# Side-chain substitutions at the interface of a nanobody and a cupin domain

The target is a cupin domain-containing protein from Candidatus Microthrix sp., possibly a single domain of it: MYADLVDPPGAEGRKLSLVRYTIAPGAKLVPHVHPGVQMARIESGTLTYTIESGTALVRRAGSTTDEPETGPTTITLEVGDAVIEQDNMVHFGENRSSKELVIIAALLTKDGMKLAEPVTTTSAPD

The starting binder is a 114-residue nanobody, numbered sequentially rather than by an antibody scheme: QVQLVETGGGLVQPGGSLRLSCTASGFTFDGFEMTWYRQAPGKQRELVAVISPSGSDTNYTDSVRGRFTISRDNTKNMVYLQMNSLKPEDTAVYYCNVELLDSWGQGTQVTVSS

A model of the two together, with the target as the first chain:
Amino acid sequence: MYADLVDPPGAEGRKLSLVRYTIAPGAKLVPHVHPGVQMARIESGTLTYTIESGTALVRRAGSTTDEPETGPTTITLEVGDAVIEQDNMVHFGENRSSKELVIIAALLTKDGMKLAEPVTTTSAPD
Amino acid sequence: QVQLVETGGGLVQPGGSLRLSCTASGFTFDGFEMTWYRQAPGKQRELVAVISPSGSDTNYTDSVRGRFTISRDNTKNMVYLQMNSLKPEDTAVYYCNVELLDSWGQGTQVTVSS
Repeated sequence: MYADLVDPPGAEGRKLSLVRYTIAPGAKLVPHVHPGVQMARIESGTLTYTIESGTALVRRAGSTTDEPETGPTTITLEVGDAVIEQDNMVHFGENRSSKELVIIAALLTKDGMKLAEPVTTTSAPD
Repeated sequence: QVQLVETGGGLVQPGGSLRLSCTASGFTFDGFEMTWYRQAPGKQRELVAVISPSGSDTNYTDSVRGRFTISRDNTKNMVYLQMNSLKPEDTAVYYCNVELLDSWGQGTQVTVSS
């Protein structure tokens, strides 16, 4: 289910978004940052999740404890796992499986910004 | 496989209007922000407009604000760019794009000439 609200009460100058990502088998998102915070939960499938820089908070399904994960690292997120991505954290996801990956995400971002900004590495692109 | 196909470009006089369309396939369209970029001869591609996954939030580069309107139809997997009050400076190849998938269409030429 998708919804958004510009200038929510108590958070004027920001946008609250609820997004459903559906990622095809073999698809890879480019490295990016969010201009704010994203909270995401795996609804189906498996996410291969790479942090290039910064720290995400991971809550495994059934856990009450957030586990910090600091890049560079790659981890696997399964159904019911959640991740909190803070601003300026460079990351990307990949669906290495043969099945559809579904992620539900909530974002609180600055007004007038894209929900994600691709990050060009300092190395030359191909 | 992600595919983006732009249509609706053409030759128009200054002050005229055009409506560009982008047909998207190969991904779950309503889960992604969509953007329009343009590239004039000898220049780098520049952002023109962005629209949220639901279509409820939009933003524009300053040079087109008030003249261009981005919209989407999630039932048809379409993104649109309505361009009004066109100026010669708007002459470019226009591309629709899915930033998080690094996916681009082949572009459609818009030429504004008196």

The site combines strands and loops of the target. Initially, the nanobody's CDR1 meets target Thr22 and Leu29, CDR2 faces target Asp4, Lys15 and Gly112, and CDR3 lies between target Val30 and Lys114. All structures and binding effects here are predictions, and none is an experimental measurement. Each candidate carries substitutions in the best nanobody so far, called the template, and is compared with it.

## The three CDR loops

The first candidate changes Asp30 to Gly and Phe32 to Ser in CDR1, and predicted affinity falls. Asp30 only grazes target Tyr2, whereas Phe32 rests on target Leu29. Losing the ring may cost hydrophobic contact, but the substitutions are not separated and the candidate has no reliable placement on the target.

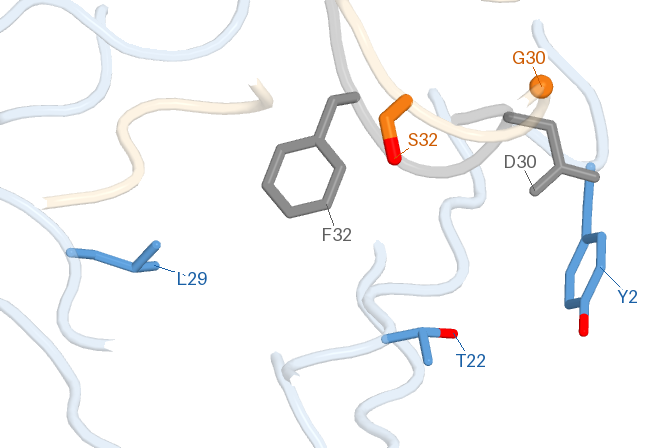
Phe32 to Ser and Asp30 to Gly near target Tyr2, Thr22 and Leu29, with old side chains gray, new ones orange and target residues blue. Here and below, any dashes link polar atoms that lie close in one sampled model; the description keeps to bonds found in a majority of the models.

Ser54 to Lys, in CDR2, is predicted to impair binding. The serine hydrogen-bonds to target Asp4. A lysine might be expected to pair with that acid, yet the modelled complex becomes uncertain, perhaps because the long side chain fits poorly.

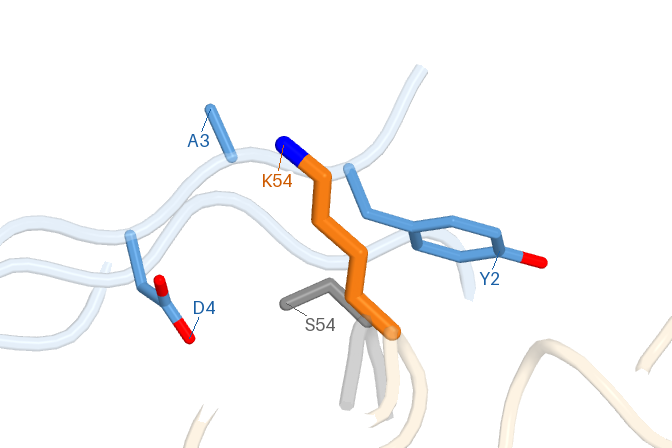
Ser54 to Lys beside target Tyr2, Ala3 and Asp4.

With Asp30 to Phe alone, predicted affinity again falls. No dependable binding geometry emerges, and the aspartate's marginal contact with target Tyr2 does not explain the loss.

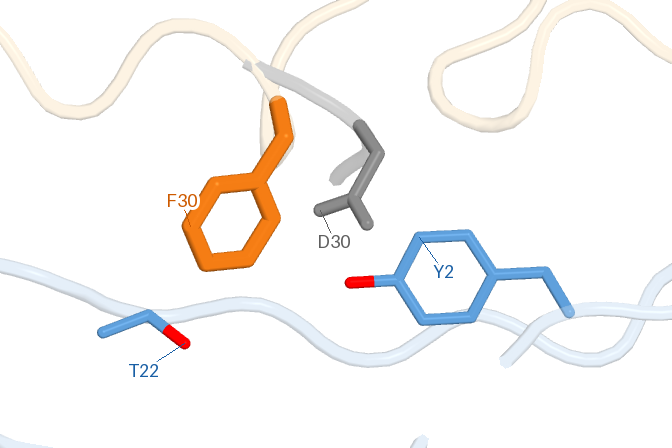
Asp30 to Phe near target Tyr2 and Thr22.

Combining Glu33 to Met in CDR1 with Glu99 to Leu in CDR3 is predicted to impair binding. In the template, both glutamates lie against target Lys114. Glu99 forms a salt bridge with it, and Glu33 also hydrogen-bonds to the backbone of target Leu115. The candidate's arrangement is unresolved, but hydrophobic replacements would deprive the lysine of two neighbouring negative charges.

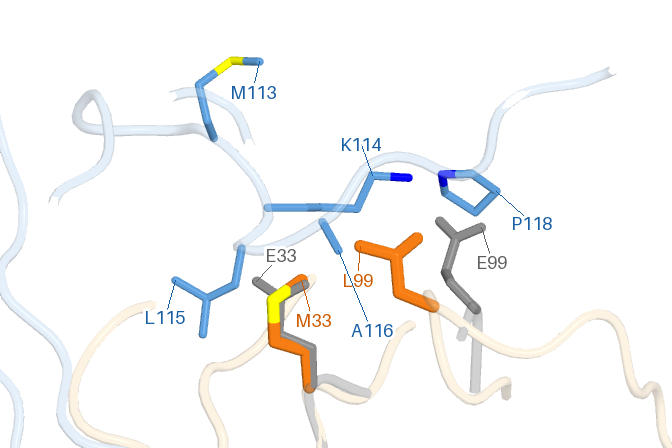
Glu33 to Met and Glu99 to Leu, overlaid on the template's pose, near target Lys114, Leu115 and Pro118.

Predicted affinity falls for Asp57 to Gly in CDR2 together with Leu100 to Asn in CDR3. Asp57 makes a salt bridge with target Lys15. Leu100 sits against target His32 and Ala116, and its backbone hydrogen-bonds to that of target Val30. With no trustworthy pose, the loss could reflect either the missing bridge or a polar amide replacing the leucine.

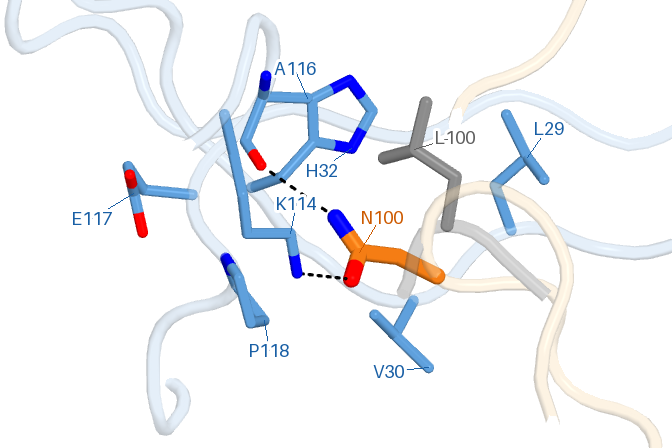
Leu100 to Asn among target Val30, His32 and Ala116.

Thr28 to Gln with Gly31 to Gln is also predicted to impair binding. In CDR1, Thr28 contacts target Thr22, while Gly31 skims the target strand from Val19 to Tyr21. Two longer side chains could crowd this close approach, although the candidate cannot be positioned well enough to tell.

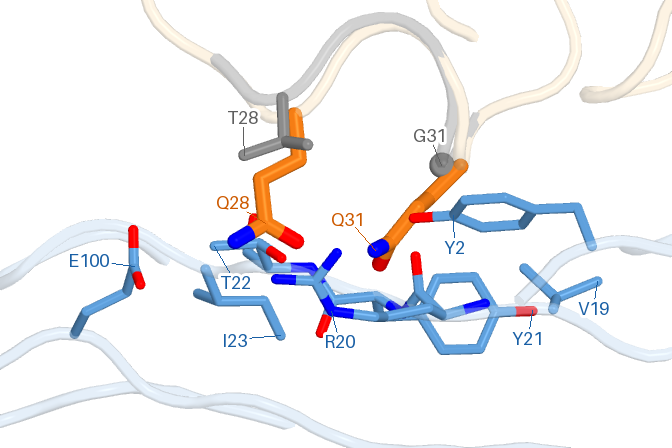
Gly31 to Gln and Thr28 to Gln, overlaid on the template's pose, along target Val19 to Ile23.

When Asp57 to Leu accompanies Leu100 to Gly, predicted affinity falls and the docking is again unclear. Leucine cannot form the salt bridge to target Lys15, and glycine offers no side chain to target His32 and Ala116. Either may matter, and the starting nanobody remains the template.

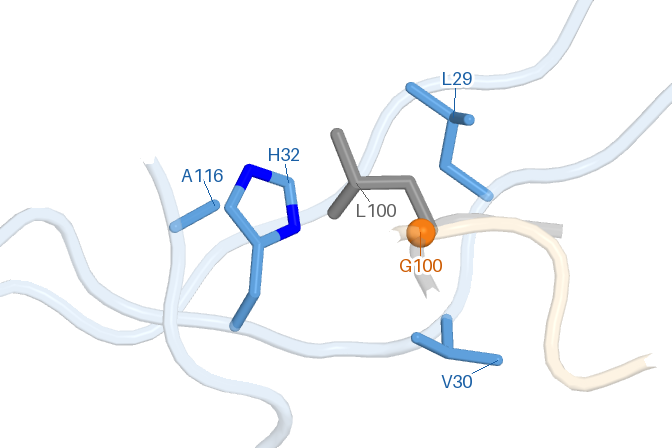
Leu100 to Gly near target Val30, His32 and Ala116.

## Around target Lys15, Leu29 and Gly112

Asp57 to Tyr is predicted to improve binding, and this candidate becomes the template. The salt bridge disappears, but the tyrosine lies against target Val6 and Lys15 and hydrogen-bonds to the backbone of target Gly112. Elsewhere, nanobody Thr35 gains contact with target Lys114, nanobody Leu47 and Val50 reach target Met113, and nanobody Pro53 leaves target Leu115. A ring with a polar tip apparently more than repays the lost charge pair. Since that pair is dispensable here, suspicion for the earlier paired losses shifts toward Leu100, without proof.

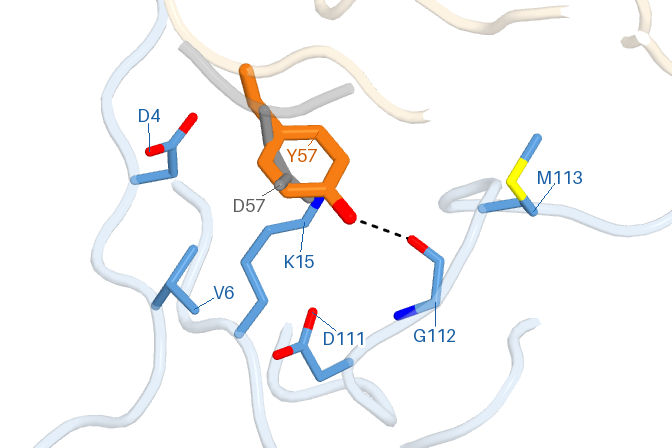
Asp57 to Tyr among target Val6, Lys15, Asp111 and Gly112.

Predicted affinity falls sharply with Phe32 to Glu. The ring that covers target Leu29 gives way to a carboxylate, and no convincing complex is obtained. Together with the earlier serine candidate, this suggests that the position needs a nonpolar side chain.

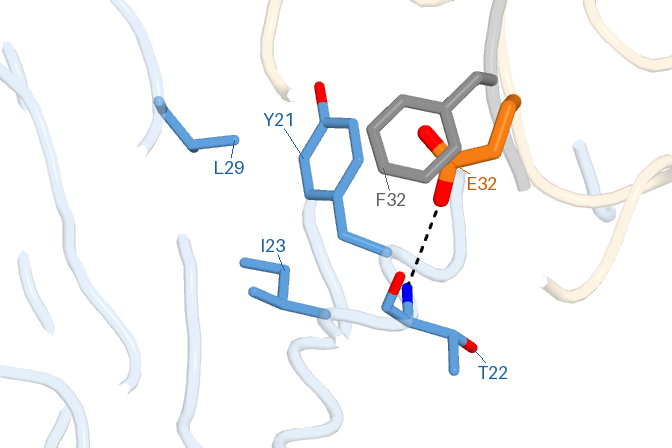
Phe32 to Glu near target Tyr21, Ile23 and Leu29.

For Asn59 to Leu in CDR2, predicted affinity rises, and the substitution is kept. Asparagine hydrogen-bonds to the backbone of target Gly112 and touches target Met113, whereas leucine simply packs against both. Nanobody Tyr57 gains a hydrogen bond to target Asp111, while the recently acquired contacts of nanobody Thr35, Leu47 and Val50 lapse. Nonpolar coverage of this loop seems worth more than the amide's bond.

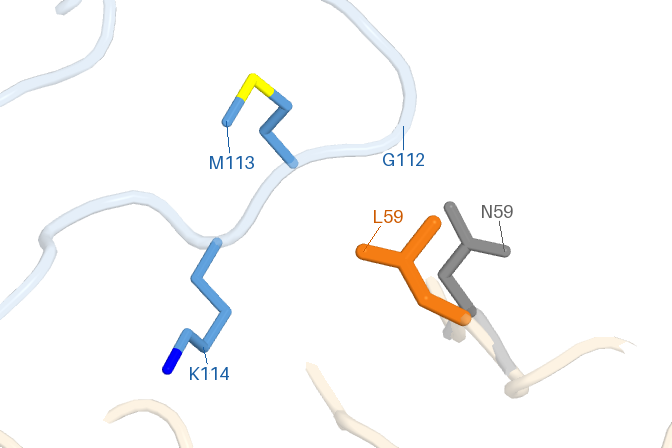
Asn59 to Leu against target Gly112, Met113 and Lys114.

## Target Thr22 and Lys114

Thr28 to Ile, paired with Asp102 to Glu in CDR3, is predicted to improve binding, and both enter the template. Isoleucine retains the contact with target Thr22 and adds target Ala24, while nanobody Phe32 gains target Tyr21. Glu102 touches target Val30 just as the aspartate does. The new contacts point toward CDR1, but neither substitution is tested alone.

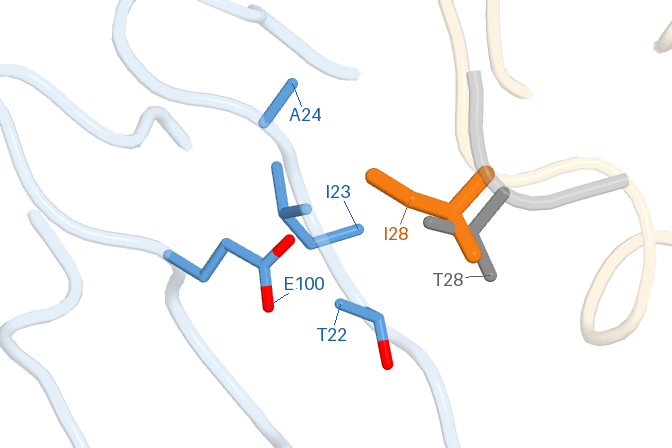
Thr28 to Ile near target Thr22, Ile23 and Ala24.

Glu99 to Tyr is predicted to impair binding severely. The glutamate forms a salt bridge with target Lys114 and touches target Pro118, but the tyrosine contacts only target Ala116. Nanobody Ile28 also loses target Ala24, and added packing between nanobody Tyr57 and target Asp111 does not compensate. Unlike the bridge at position 57, this one appears to be worth more than a ring.

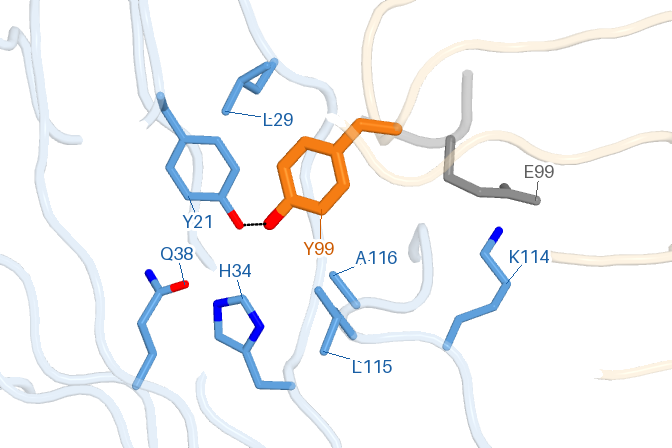
Glu99 to Tyr near target Lys114, Leu115 and Ala116.

Predicted affinity rises with Gly31 to Ser and Glu99 to Asp, giving a new template. Where glycine scarcely reaches the strand, serine hydrogen-bonds to the backbone of target Arg20 and Thr22 and lies against target Tyr21, although nanobody Leu100 loses contact with that tyrosine. The shorter acid preserves both the salt bridge to target Lys114 and the contact with target Pro118. The serine's bonds are a plausible source of the gain, but the aspartate may contribute.

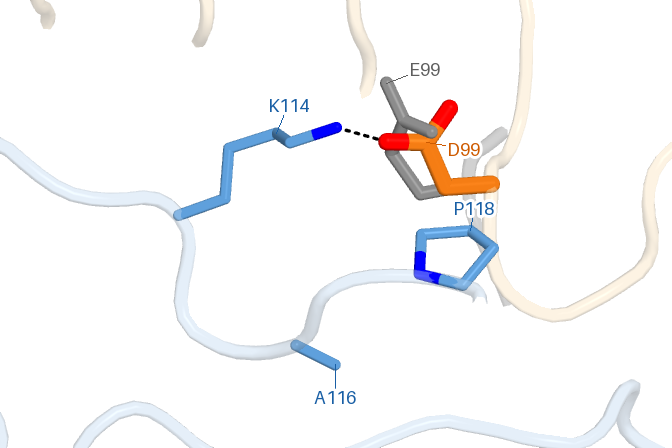
Glu99 to Asp beside target Lys114, Ala116 and Pro118.

Ile28 to Phe together with Leu59 to Phe is predicted to improve binding, and both are carried forward. Ile28 at this stage touches only target Thr22, whereas the ring extends to target Ile23, Ala24 and Glu100 as well. Phe59 adds target Lys114 to the leucine's contacts with target Gly112 and Met113, and nanobody Leu100 regains target Tyr21. Each ring covers more surface, so the benefit may come from either or both.

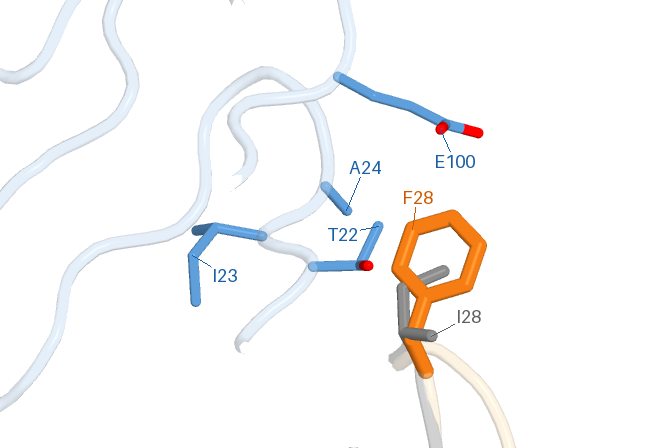
Ile28 to Phe over target Thr22, Ile23, Ala24 and Glu100.

## CDR1 and the CDR2 serines

Phe28 to Leu with Ser56 to Glu brings a large fall in predicted affinity. Leucine keeps target Thr22 and Ile23 but gives up target Ala24 and Glu100. Ser56 hydrogen-bonds to target Asp4, while the glutamate finds no stable partner and may be repelled by that acid. Nanobody Leu100 also loses target Tyr21. The two substitutions' shares are unknown.

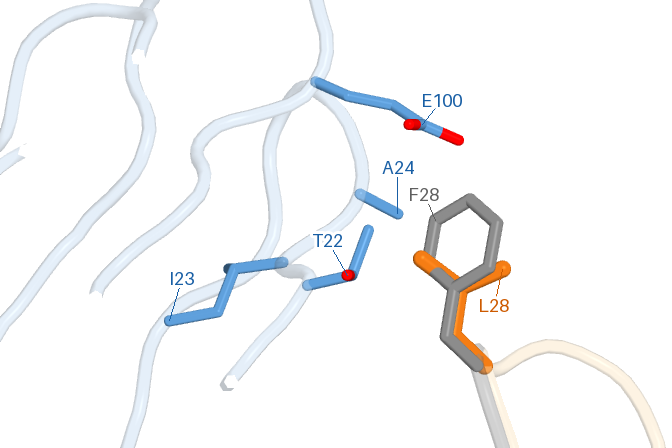
Phe28 to Leu near target Thr22, Ile23, Ala24 and Glu100.

Glu33 to Met with Ser54 to Asp is predicted to impair binding greatly, and leaves the complex poorly defined. Methionine removes the carboxylate beside target Lys114 and is a poor substitute for hydrogen bonding to the backbone of target Leu115. Ser54, which now rests on target Tyr2, becomes an acid in the vicinity of target Asp4. Either change could be responsible.

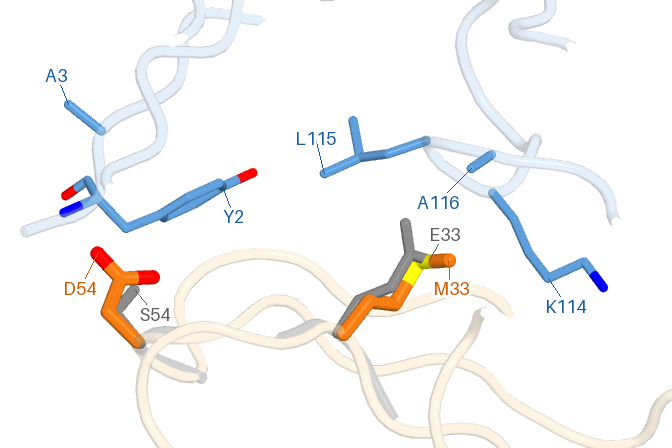
Glu33 to Met and Ser54 to Asp, overlaid on the template's pose, near target Tyr2, Lys114 and Leu115.

## The assembled interface

The best design carries Phe28, Ser31, Tyr57, Phe59, Asp99 and Glu102. Its predicted affinity is far above that of the starting nanobody, and its interface is modelled with confidence.

Its sequence is: QVQLVETGGGLVQPGGSLRLSCTASGFFFDSFEMTWYRQAPGKQRELVAVISPSGSYTFYTDSVRGRFTISRDNTKNMVYLQMNSLKPEDTAVYYCNVDLLESWGQGTQVTVSS

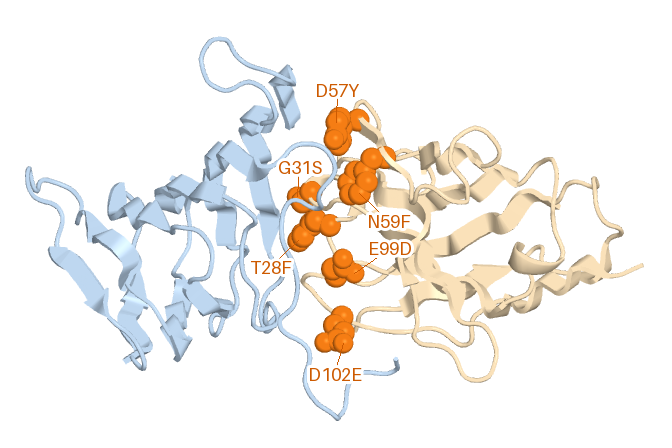
The whole final complex, with the target pale blue, the nanobody pale orange and side chains that differ from the start as orange spheres.

The predictions favor a binder that surrounds target Lys114. An acid at position 99, either Asp or Glu, supplies the salt bridge. Glu33 lies alongside and bonds to the backbone of target Leu115, while framework Tyr37 hydrogen-bonds to the lysine. Along target Arg20 to Ala24, the favored CDR1 has aromatic rings at 28 and 32 and a small hydroxyl side chain at 31. In CDR2, the models prefer tyrosine at 57 for combined packing and hydrogen bonding, a large nonpolar residue at 59, and serines at 54 and 56 facing target Tyr2 and Asp4. Leu100 is best retained against target Tyr21, His32 and Ala116.

Single substitutions argue against Phe at 30, Glu at 32, Lys at 54 and Tyr at 99. Paired ones caution, less firmly, against Met at 33, Gln at 28 or 31, acids at 54 or 56, and small or polar residues at 100.